Shaping a nanobody against a tapeworm adaptor protein

The target is late endosomal/lysosomal adaptor and MAPK and MTOR activator 5 from Hymenolepis diminuta: MEEELKKQLEQTFAQGKDTAIQCLDSTGLPLSTIGKCSVEASKLLSAIYRHAQLVTDAEGEKPPVVVLERERSRILITQSGGYITAVYRNNSE

The starting binder is a nanobody (VHH): QVQLQESGGGLVQAGGSLRLSCAASGSISDSDQVGWYRQAPGKQREFVAISYGTNIHYAGSVKGRFTISRDNAKNTVYLQMNSLEPEDTAVYYCNVNEDYSGYWGQGTQVTVSA

Backbone model:
């Protein structure tokens, strides 16, 4: 079970310039992680995503995608299958 | 403001070895993530290896053949590549992530002939 999730993350990670990727449960606890991530940040990212769901929660609407954009990096937070997925990327030129 | 310069690429026959170096213009700490990525002609850039703290991850296709290492006193990241195969032919890029600020090198060409 955990090995299957890890394999899926490895396949996704290998396809791009992601510097880290993690799957989080509903409480923000990391279920599987590739790359450097902070436990404190993971809980905050999960909380940010849940608040975004509350703000954008409308009948028939798809779950949101949250993008935290910085000058040289970004974090994309999505939900799939019951997990919150955070993808860390370096911005490229 | 970290600048990265890769070196050590070249032409090598299958089964051979190469050691890539990536010199950083600034300090690299053990907690910073360092990594190697590669891009073959006509393909998207792909992950090869990353290291942060005591954690090291390799792409499945290179596990057991490649070793990432670093010398923080010299601000240098290395990739030892053994048992090279033609499919390892690519431009190899160094990456350093320092407090969510990501930096990339210009790349060094590795060509593995059959």
């Amino acid at each position: 079970m955990e090995e299957e999730l890890k394999k899926q993350l490895e396949q996704t990670f290998a396809q791009g310039k992601d510097t880290a990727i993690q799957c989080l449960d509903s409480t923000g606890l990391p279920l599987s992680t590739i790359g450097k991530c902070s436990v404190e940040a993971s809980k905050l990212l999960s909380a940010i995503y849940r608040h975004a769901q509350l703000v954008t929660d409308a009948e028939g609407e798809k779950p949101p995608v949250v993008v935290l954009e910085r000058e040289r990096s970004r974090i994309l937070i999505t939900q799939s299958g019951g997990y919150i997925t955070a993808v860390y990327r370096n911005n490229s030129e | 403001q970290v600048q990265l310069q890769e070196s050590g690429g070249g032409l090598v026959q299958a089964g051979g070895s190469l050691r890539l170096s990536c010199a950083a213009s600034g300090s690299i700490s053990d907690s910073d993530q360092v990594g190697w990525y590669r891009q073959a002609p006509g393909k998207q850039r792909e992950f090869v290896a990353i290291s942060y703290g005591t954690n090291i991850h390799y792409a499945g296709s290179v596990k057991g053949r490649f070793t990432i290492s670093r010398d923080n006193a010299k601000n240098t990241v290395y990739l030892q590549m053994n048992s090279l195969e033609p499919e390892d032919t690519a431009v190899y890029y160094c990456n350093v992530n320092e407090d969510y600020s990501g930096y990339w090198g210009q790349g060094t060409q590795v060509t593995v002939s059959a």

The site spans a target helix carrying F13 and A14, strands bearing T19, S73 and N90, and loops containing G35, K36 and R72. The nanobody meets it with its framework and three binding loops, CDR1 to CDR3. Numbering is sequential along each chain, not an antibody scheme, and swaps are always in the binder. Every structure and outcome here comes from prediction, and none has been confirmed by experiment.

1. What does I50T + Y52F + Y103F, spanning CDR2 and CDR3, do to the starting design? Result: The calculation strongly disfavors it. Originally, I50 rests on target F13, Y52 hydrogen-bonds to the backbone of target G35, and Y103 lies against target R72. The variant has no reliable pose, so the cause is uncertain. The starting design stays.

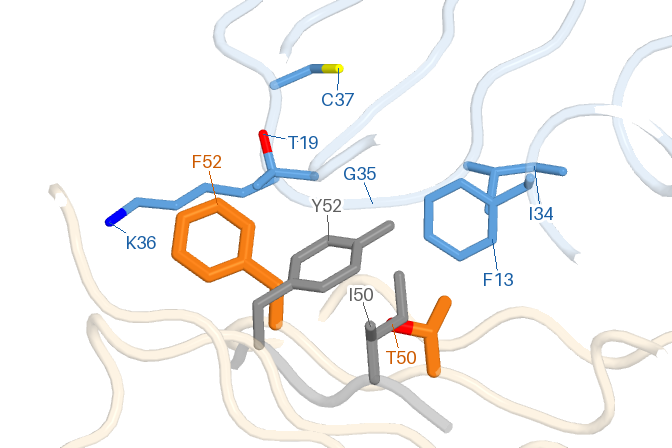
Y52F and I50T near target F13, G35 and K36, with old side chains gray, new ones orange and target residues blue. In every panel, a dashed line is a polar contact in that particular model; some don't hold up in repeat predictions, and the text doesn't count them.

2. How does S31D + Y52W + H57Q + S101Q fare, touching all three loops? Result: Predicted affinity increases. D31 keeps a backbone hydrogen bond to target K36 and adds a salt bridge, its negative charge suiting the lysine. W52 covers target G35 and K36 with a broader ring, though without tyrosine's hydrogen bond. Where the old residues made little contact, Q57 bonds to the backbone of target T33 and G35, and Q101 to target S92. The pose also shifts, so credit cannot be divided. This becomes the best design so far.

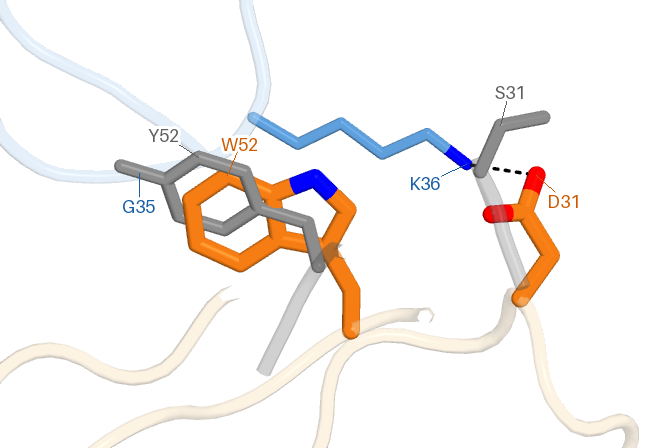
Y52W and S31D beside target G35 and K36.

3. What if charges are rearranged in CDR1 and CDR3, and CDR2 is trimmed, with D31N + I50V + N97D + D99N? Result: Predicted affinity is essentially unchanged. The binder loses its salt bridges to target K36 and R72 but still hydrogen-bonds to both. V50 keeps the contact with target F13, and D97 the bond to target N90. Those salt bridges may be dispensable, unless other swaps compensate. Nothing is carried forward.

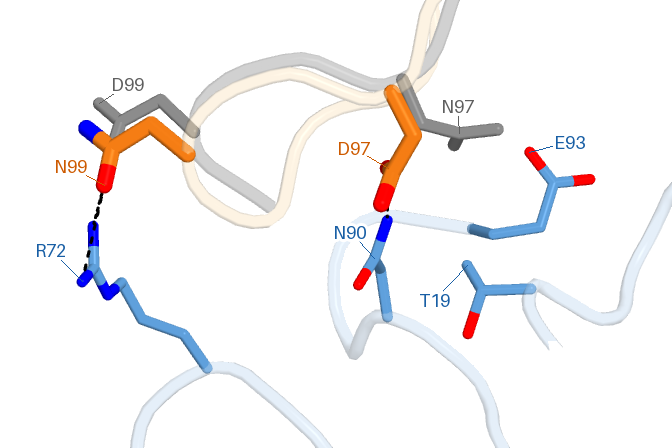
N97D and D99N near target T19, R72 and N90.

4. Next, across all three loops, what comes of D31G + Q33P + I50V + D99S? Result: The design badly underperforms in silico and is dropped. No dependable pose emerges. Q33 had hydrogen-bonded to the backbone of target T19 and K36, which proline's side chain cannot do. That is a plausible cost, although both aspartates disappear too.

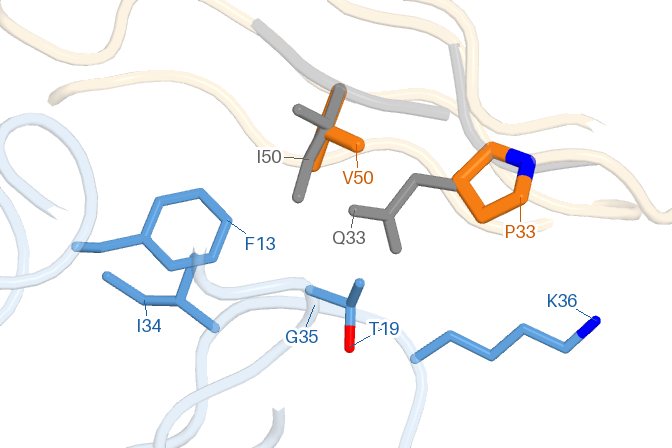
Q33P and I50V laid onto the earlier design's pose, near target F13, T19 and K36.

5. How does an aromatic ring in CDR1 fare as part of D31N + Q33Y + Q101T? Result: The modelled interface deteriorates sharply. Y33 only grazes target F13 and T19 in place of glutamine's backbone bonds, N31 leaves target K36, and the shorter T101 loses target S92 at the CDR3 end. D31N was present in the neutral step 3, so suspicion falls more on the other two swaps. The set is discarded.

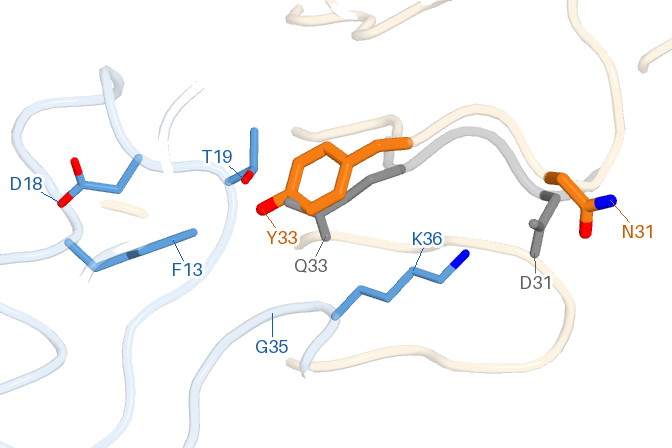
Q33Y and D31N near target F13, T19 and K36.

6. What happens when CDR2 and CDR3 receive I50R + W52Y + Y100W + G102P? Result: Predicted affinity decreases steeply, and the swaps are dropped. With no trustworthy pose, explanations are guesses. Arginine brings charge to where I50 met the nonpolar target F13, tryptophan may crowd the spot Y100 held against target R72 and S73, and proline could disturb G102's backbone bond to target E93.

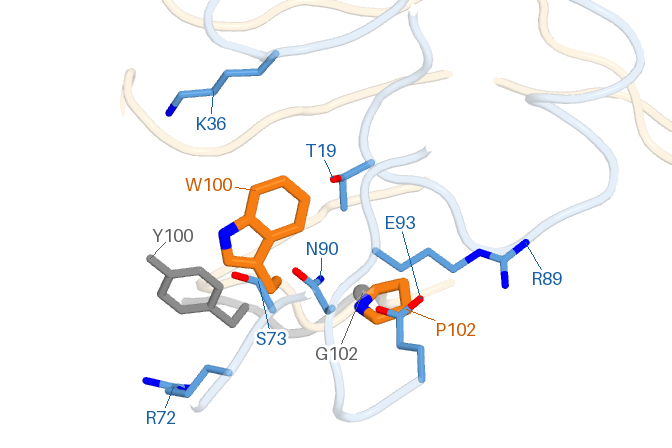
Y100W and G102P laid onto the earlier design's pose, near target R72, S73 and E93.

7. What about S29T + T54G + Q57H + Q101K, pairing two loop positions that lack steady contacts with two bonding glutamines? Result: The calculation disfavors it. T29 and G54 still have no steady partner. H57 leans on target I34 instead of bonding to the neighboring backbone, while K101 gives up target S92. Binder D31 also lets go of target K36. The lost polar contacts probably matter, and the step 2 design stays.

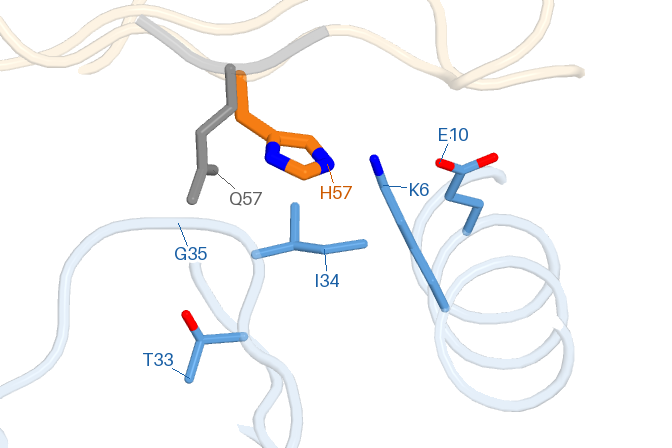
Q57H near target T33, I34 and G35.

8. Where does I56N + Y100F + G102T lead, with one swap in CDR2 and two in CDR3? Result: It outperforms the step 2 design in silico. F100 preserves tyrosine's packing on target R72 and S73, suggesting that the hydroxyl is unnecessary. T102 keeps glycine's backbone bond to target E93 and adds hydrogen bonds to target N90 and E93, a likely gain from its small polar side chain. Neither I56 nor N56 makes steady contact. All three swaps enter the best design so far.

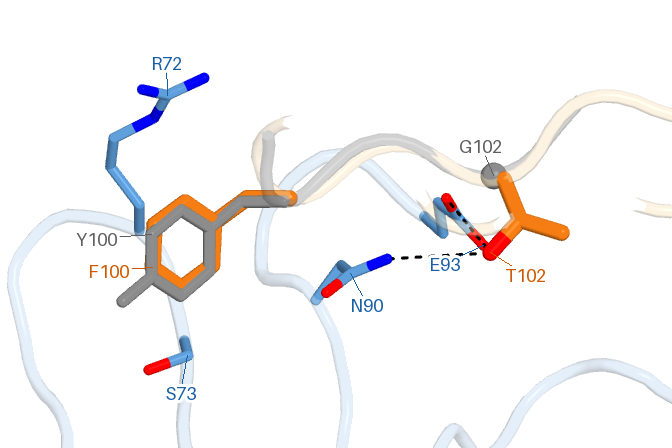
Y100F and G102T beside target R72, S73, N90 and E93.

9. How do CDR1 and CDR3 respond to D31V + Q33N + N97L + F100H? Result: The modelled interface deteriorates. V31 and N33 both lose touch with the target; asparagine has glutamine's amide but perhaps too little reach. L97 trades a hydrogen bond to target N90 for packing on target T19. H100 still meets target R72, but loses target S73 and its backbone bonds. None is kept.

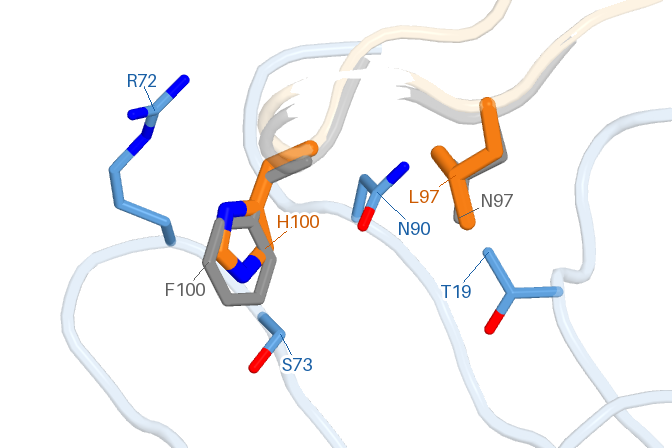
F100H and N97L near target T19, R72, S73 and N90.

10. What follows from Q33L + Y58Q + A59N + F100L, which puts leucine in CDR1 and CDR3 and amides in CDR2? Result: Predicted affinity falls a long way. L33 rests on target T19 but cannot make glutamine's hydrogen bonds. L100 still touches target R72 and S73, yet its backbone bonds to target N90 and S92 vanish. Positions 58 and 59 remain marginal near target E10. Nonpolar contact seems a poor replacement for these bonds, and the variant is set aside.

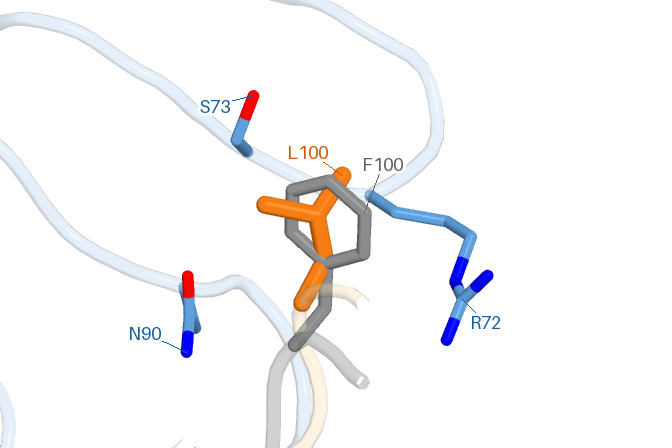
F100L beside target R72, S73 and N90.

11. What is the effect of smaller side chains in CDR1 and CDR2, with D30S + I50V + Y58L? Result: The calculation favors it. Position 30 has no steady contact either way, and L58, like tyrosine, only skims target K6 and E10. V50 touches less than I50, which packed on target F13 and I34. Meanwhile, binder F47 gains target I34 and binder N97 gains target T19. The surfaces may settle together better, but the contacts do not clearly explain the gain. This is now the best design so far.

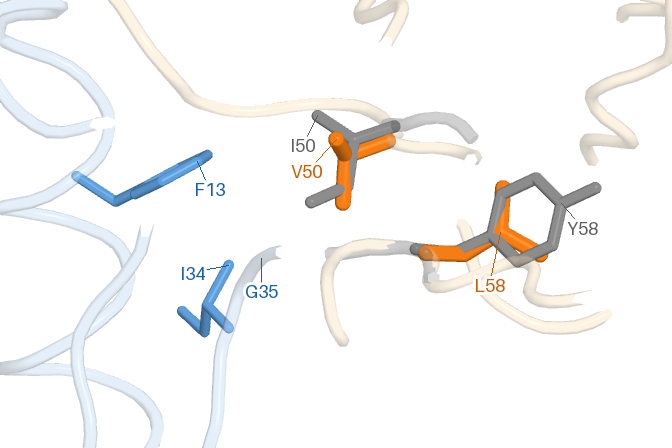
I50V and Y58L, with target F13, I34 and G35.

12. How does Q57M + A59R + F100L play out in CDR2 and CDR3? Result: It underperforms in silico by a wide margin and is dropped. No reliable pose is found, and an arginine near the acidic target E10 brings no rescue. Methionine lacks the amide that bonded to target T33 and G35, and leucine lacks the ring that lay on target R72; either could contribute.

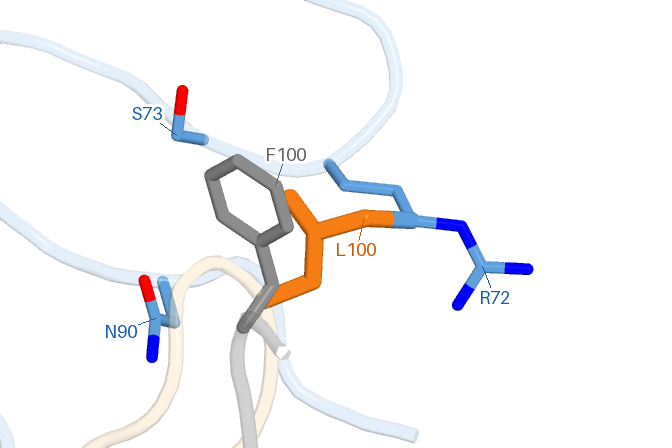
F100L with target R72, S73 and N90.

13. What if the acid leaves CDR3 and another enters CDR1, in Q33E + D99F + F100V? Result: The calculation heavily disfavors it, giving no credible pose. Glutamate matches glutamine's size but cannot normally donate hydrogen bonds to backbone carbonyls, such as those of target T19 and K36. F99 cannot form a salt bridge with target R72, and V100 offers it less surface. These are possible causes only, and the step 11 design stays.

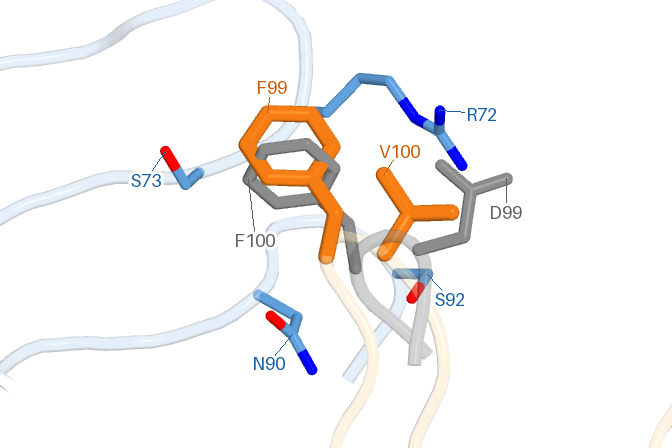
F100V and D99F laid onto the earlier design's pose, near target R72, S73 and S92.

14. How does D31T + L58F + N97Y + T102I fare, with bulkier residues in CDR2 and CDR3? Result: Predicted affinity decreases. T31 retains the backbone bond to target K36, and F58 gains one to target K6. However, Y97 turns from target N90 toward target D18 and T19, while I102 abandons target N90 and E93 for target K17. The new contacts apparently do not repay the lost polar network, so the swaps are left behind.

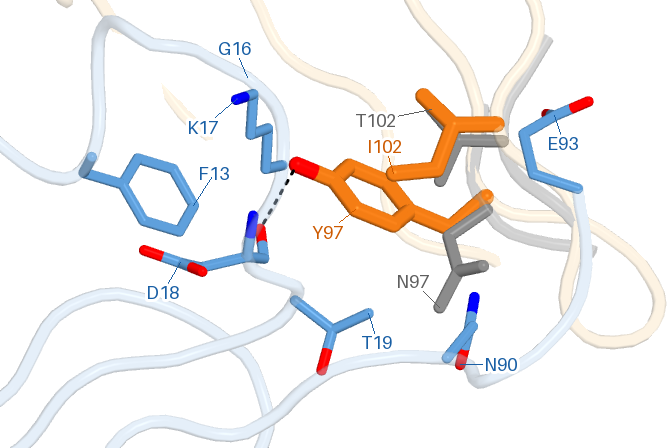
N97Y and T102I near target K17, D18, T19, N90 and E93.

15. What does V50A + Q57E + F100I bring to CDR2 and CDR3? Result: The modelled interface deteriorates greatly. E57 gains a salt bridge to target K6 but loses the bond to target T33, and A50 has no steady contact. I100 holds only target R72, while binder N97 and D99 lose their bonds to target N90 and R72. The branched side chain may unsettle CDR3. The set is rejected.

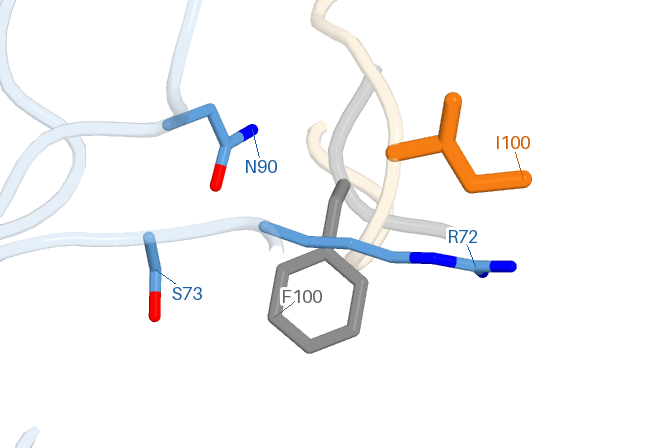
F100I near target R72, S73 and N90.

16. What happens with A59S + N97L + F100G + T102I, mostly in CDR3? Result: Predicted affinity drops sharply. G100 makes a backbone bond to target N90 but has no side chain to lay on target R72 and S73. L97 and I102 lose their predecessors' hydrogen bonds, while S59 changes little near target E10. CDR3 appears to lose both packing and polar grip, and nothing is retained.

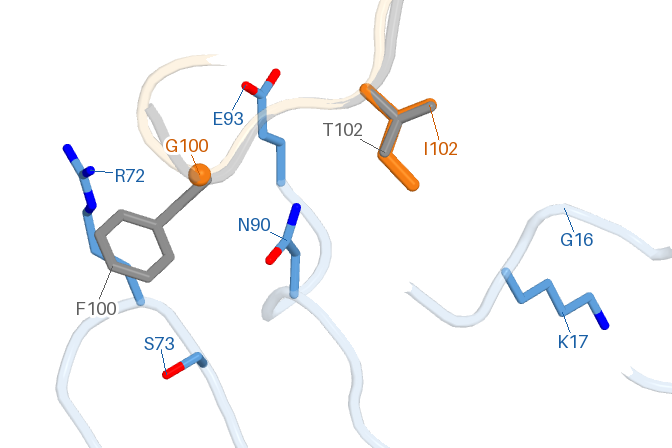
F100G and T102I near target K17, R72, S73, N90 and E93.

17. How does Q57S + A59L + F100A do, altering side-chain sizes in CDR2 and CDR3? Result: It is strongly disfavored by the calculation. L59 now presses on target E10, but the short S57 keeps only the bond to target G35, losing target T33. A100 touches target R72 while losing target S73 and S92. Both smaller residues may lack the necessary reach, and the step 11 design remains.

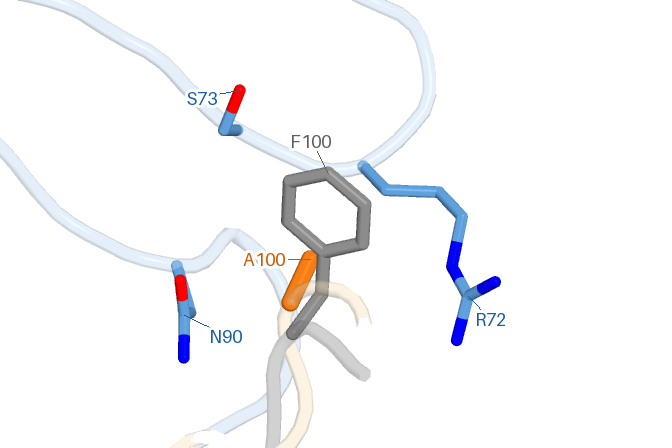
F100A beside target R72, S73 and N90.

18. What comes of one swap per loop, Q33M + Q57N + F100N? Result: The variant falls far short of the best design so far in silico. M33 replaces backbone bonds with packing on target F13 and T19, N57 loses target T33, and N100 merely brushes target R72, N90 and N91. The pose shifts, perhaps because three anchors weaken together. These swaps are dropped.

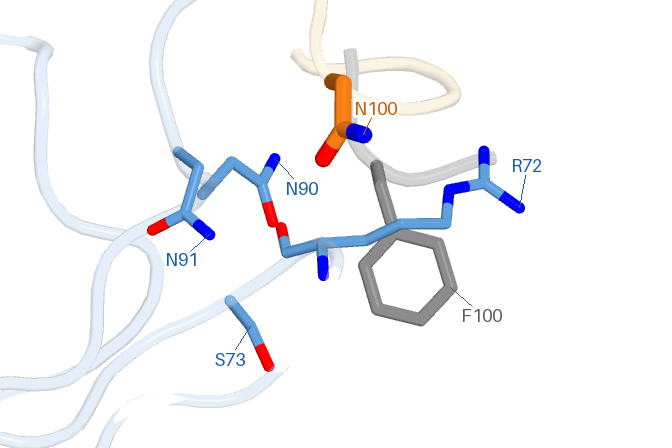
F100N near target R72, S73, N90 and N91.

The overall best is the step 11 design, which combines steps 2, 8 and 11 and far outperforms the start in silico, with a confidently predicted interface: QVQLQESGGGLVQAGGSLRLSCAASGSISSDDQVGWYRQAPGKQREFVAVSWGTNNQLAGSVKGRFTISRDNAKNTVYLQMNSLEPEDTAVYYCNVNEDFQTYWGQGTQVTVSA

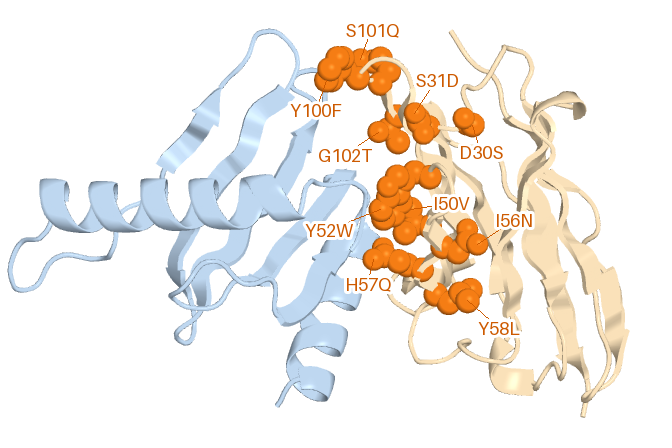
The whole final complex, with the target pale blue, the binder pale orange and side chains that differ from the start as orange spheres.

What does this target want? Since swaps always come in groups, the lessons are inferences. The predictions favor glutamines at binder positions 33 and 57, long and polar enough to bond with the backbone of target T19, K36, T33 and G35. They favor W52 over target G35 and K36, and phenylalanine or tyrosine at 100 against target R72 and S73. Around that ring, polar N97, Q101 and T102 engage target N90, S92 and E93. Framework Y37 and F47, never varied, cover target F13 and A14, with valine or isoleucine nearby at binder position 50.

The aspartates at binder positions 31 and 99 suit target K36 and R72, though their charges seem negotiable. The predictions argue against shortening the two glutamines, replacing the six-membered ring at 100, or trading CDR3's hydrogen bonds for nonpolar bulk.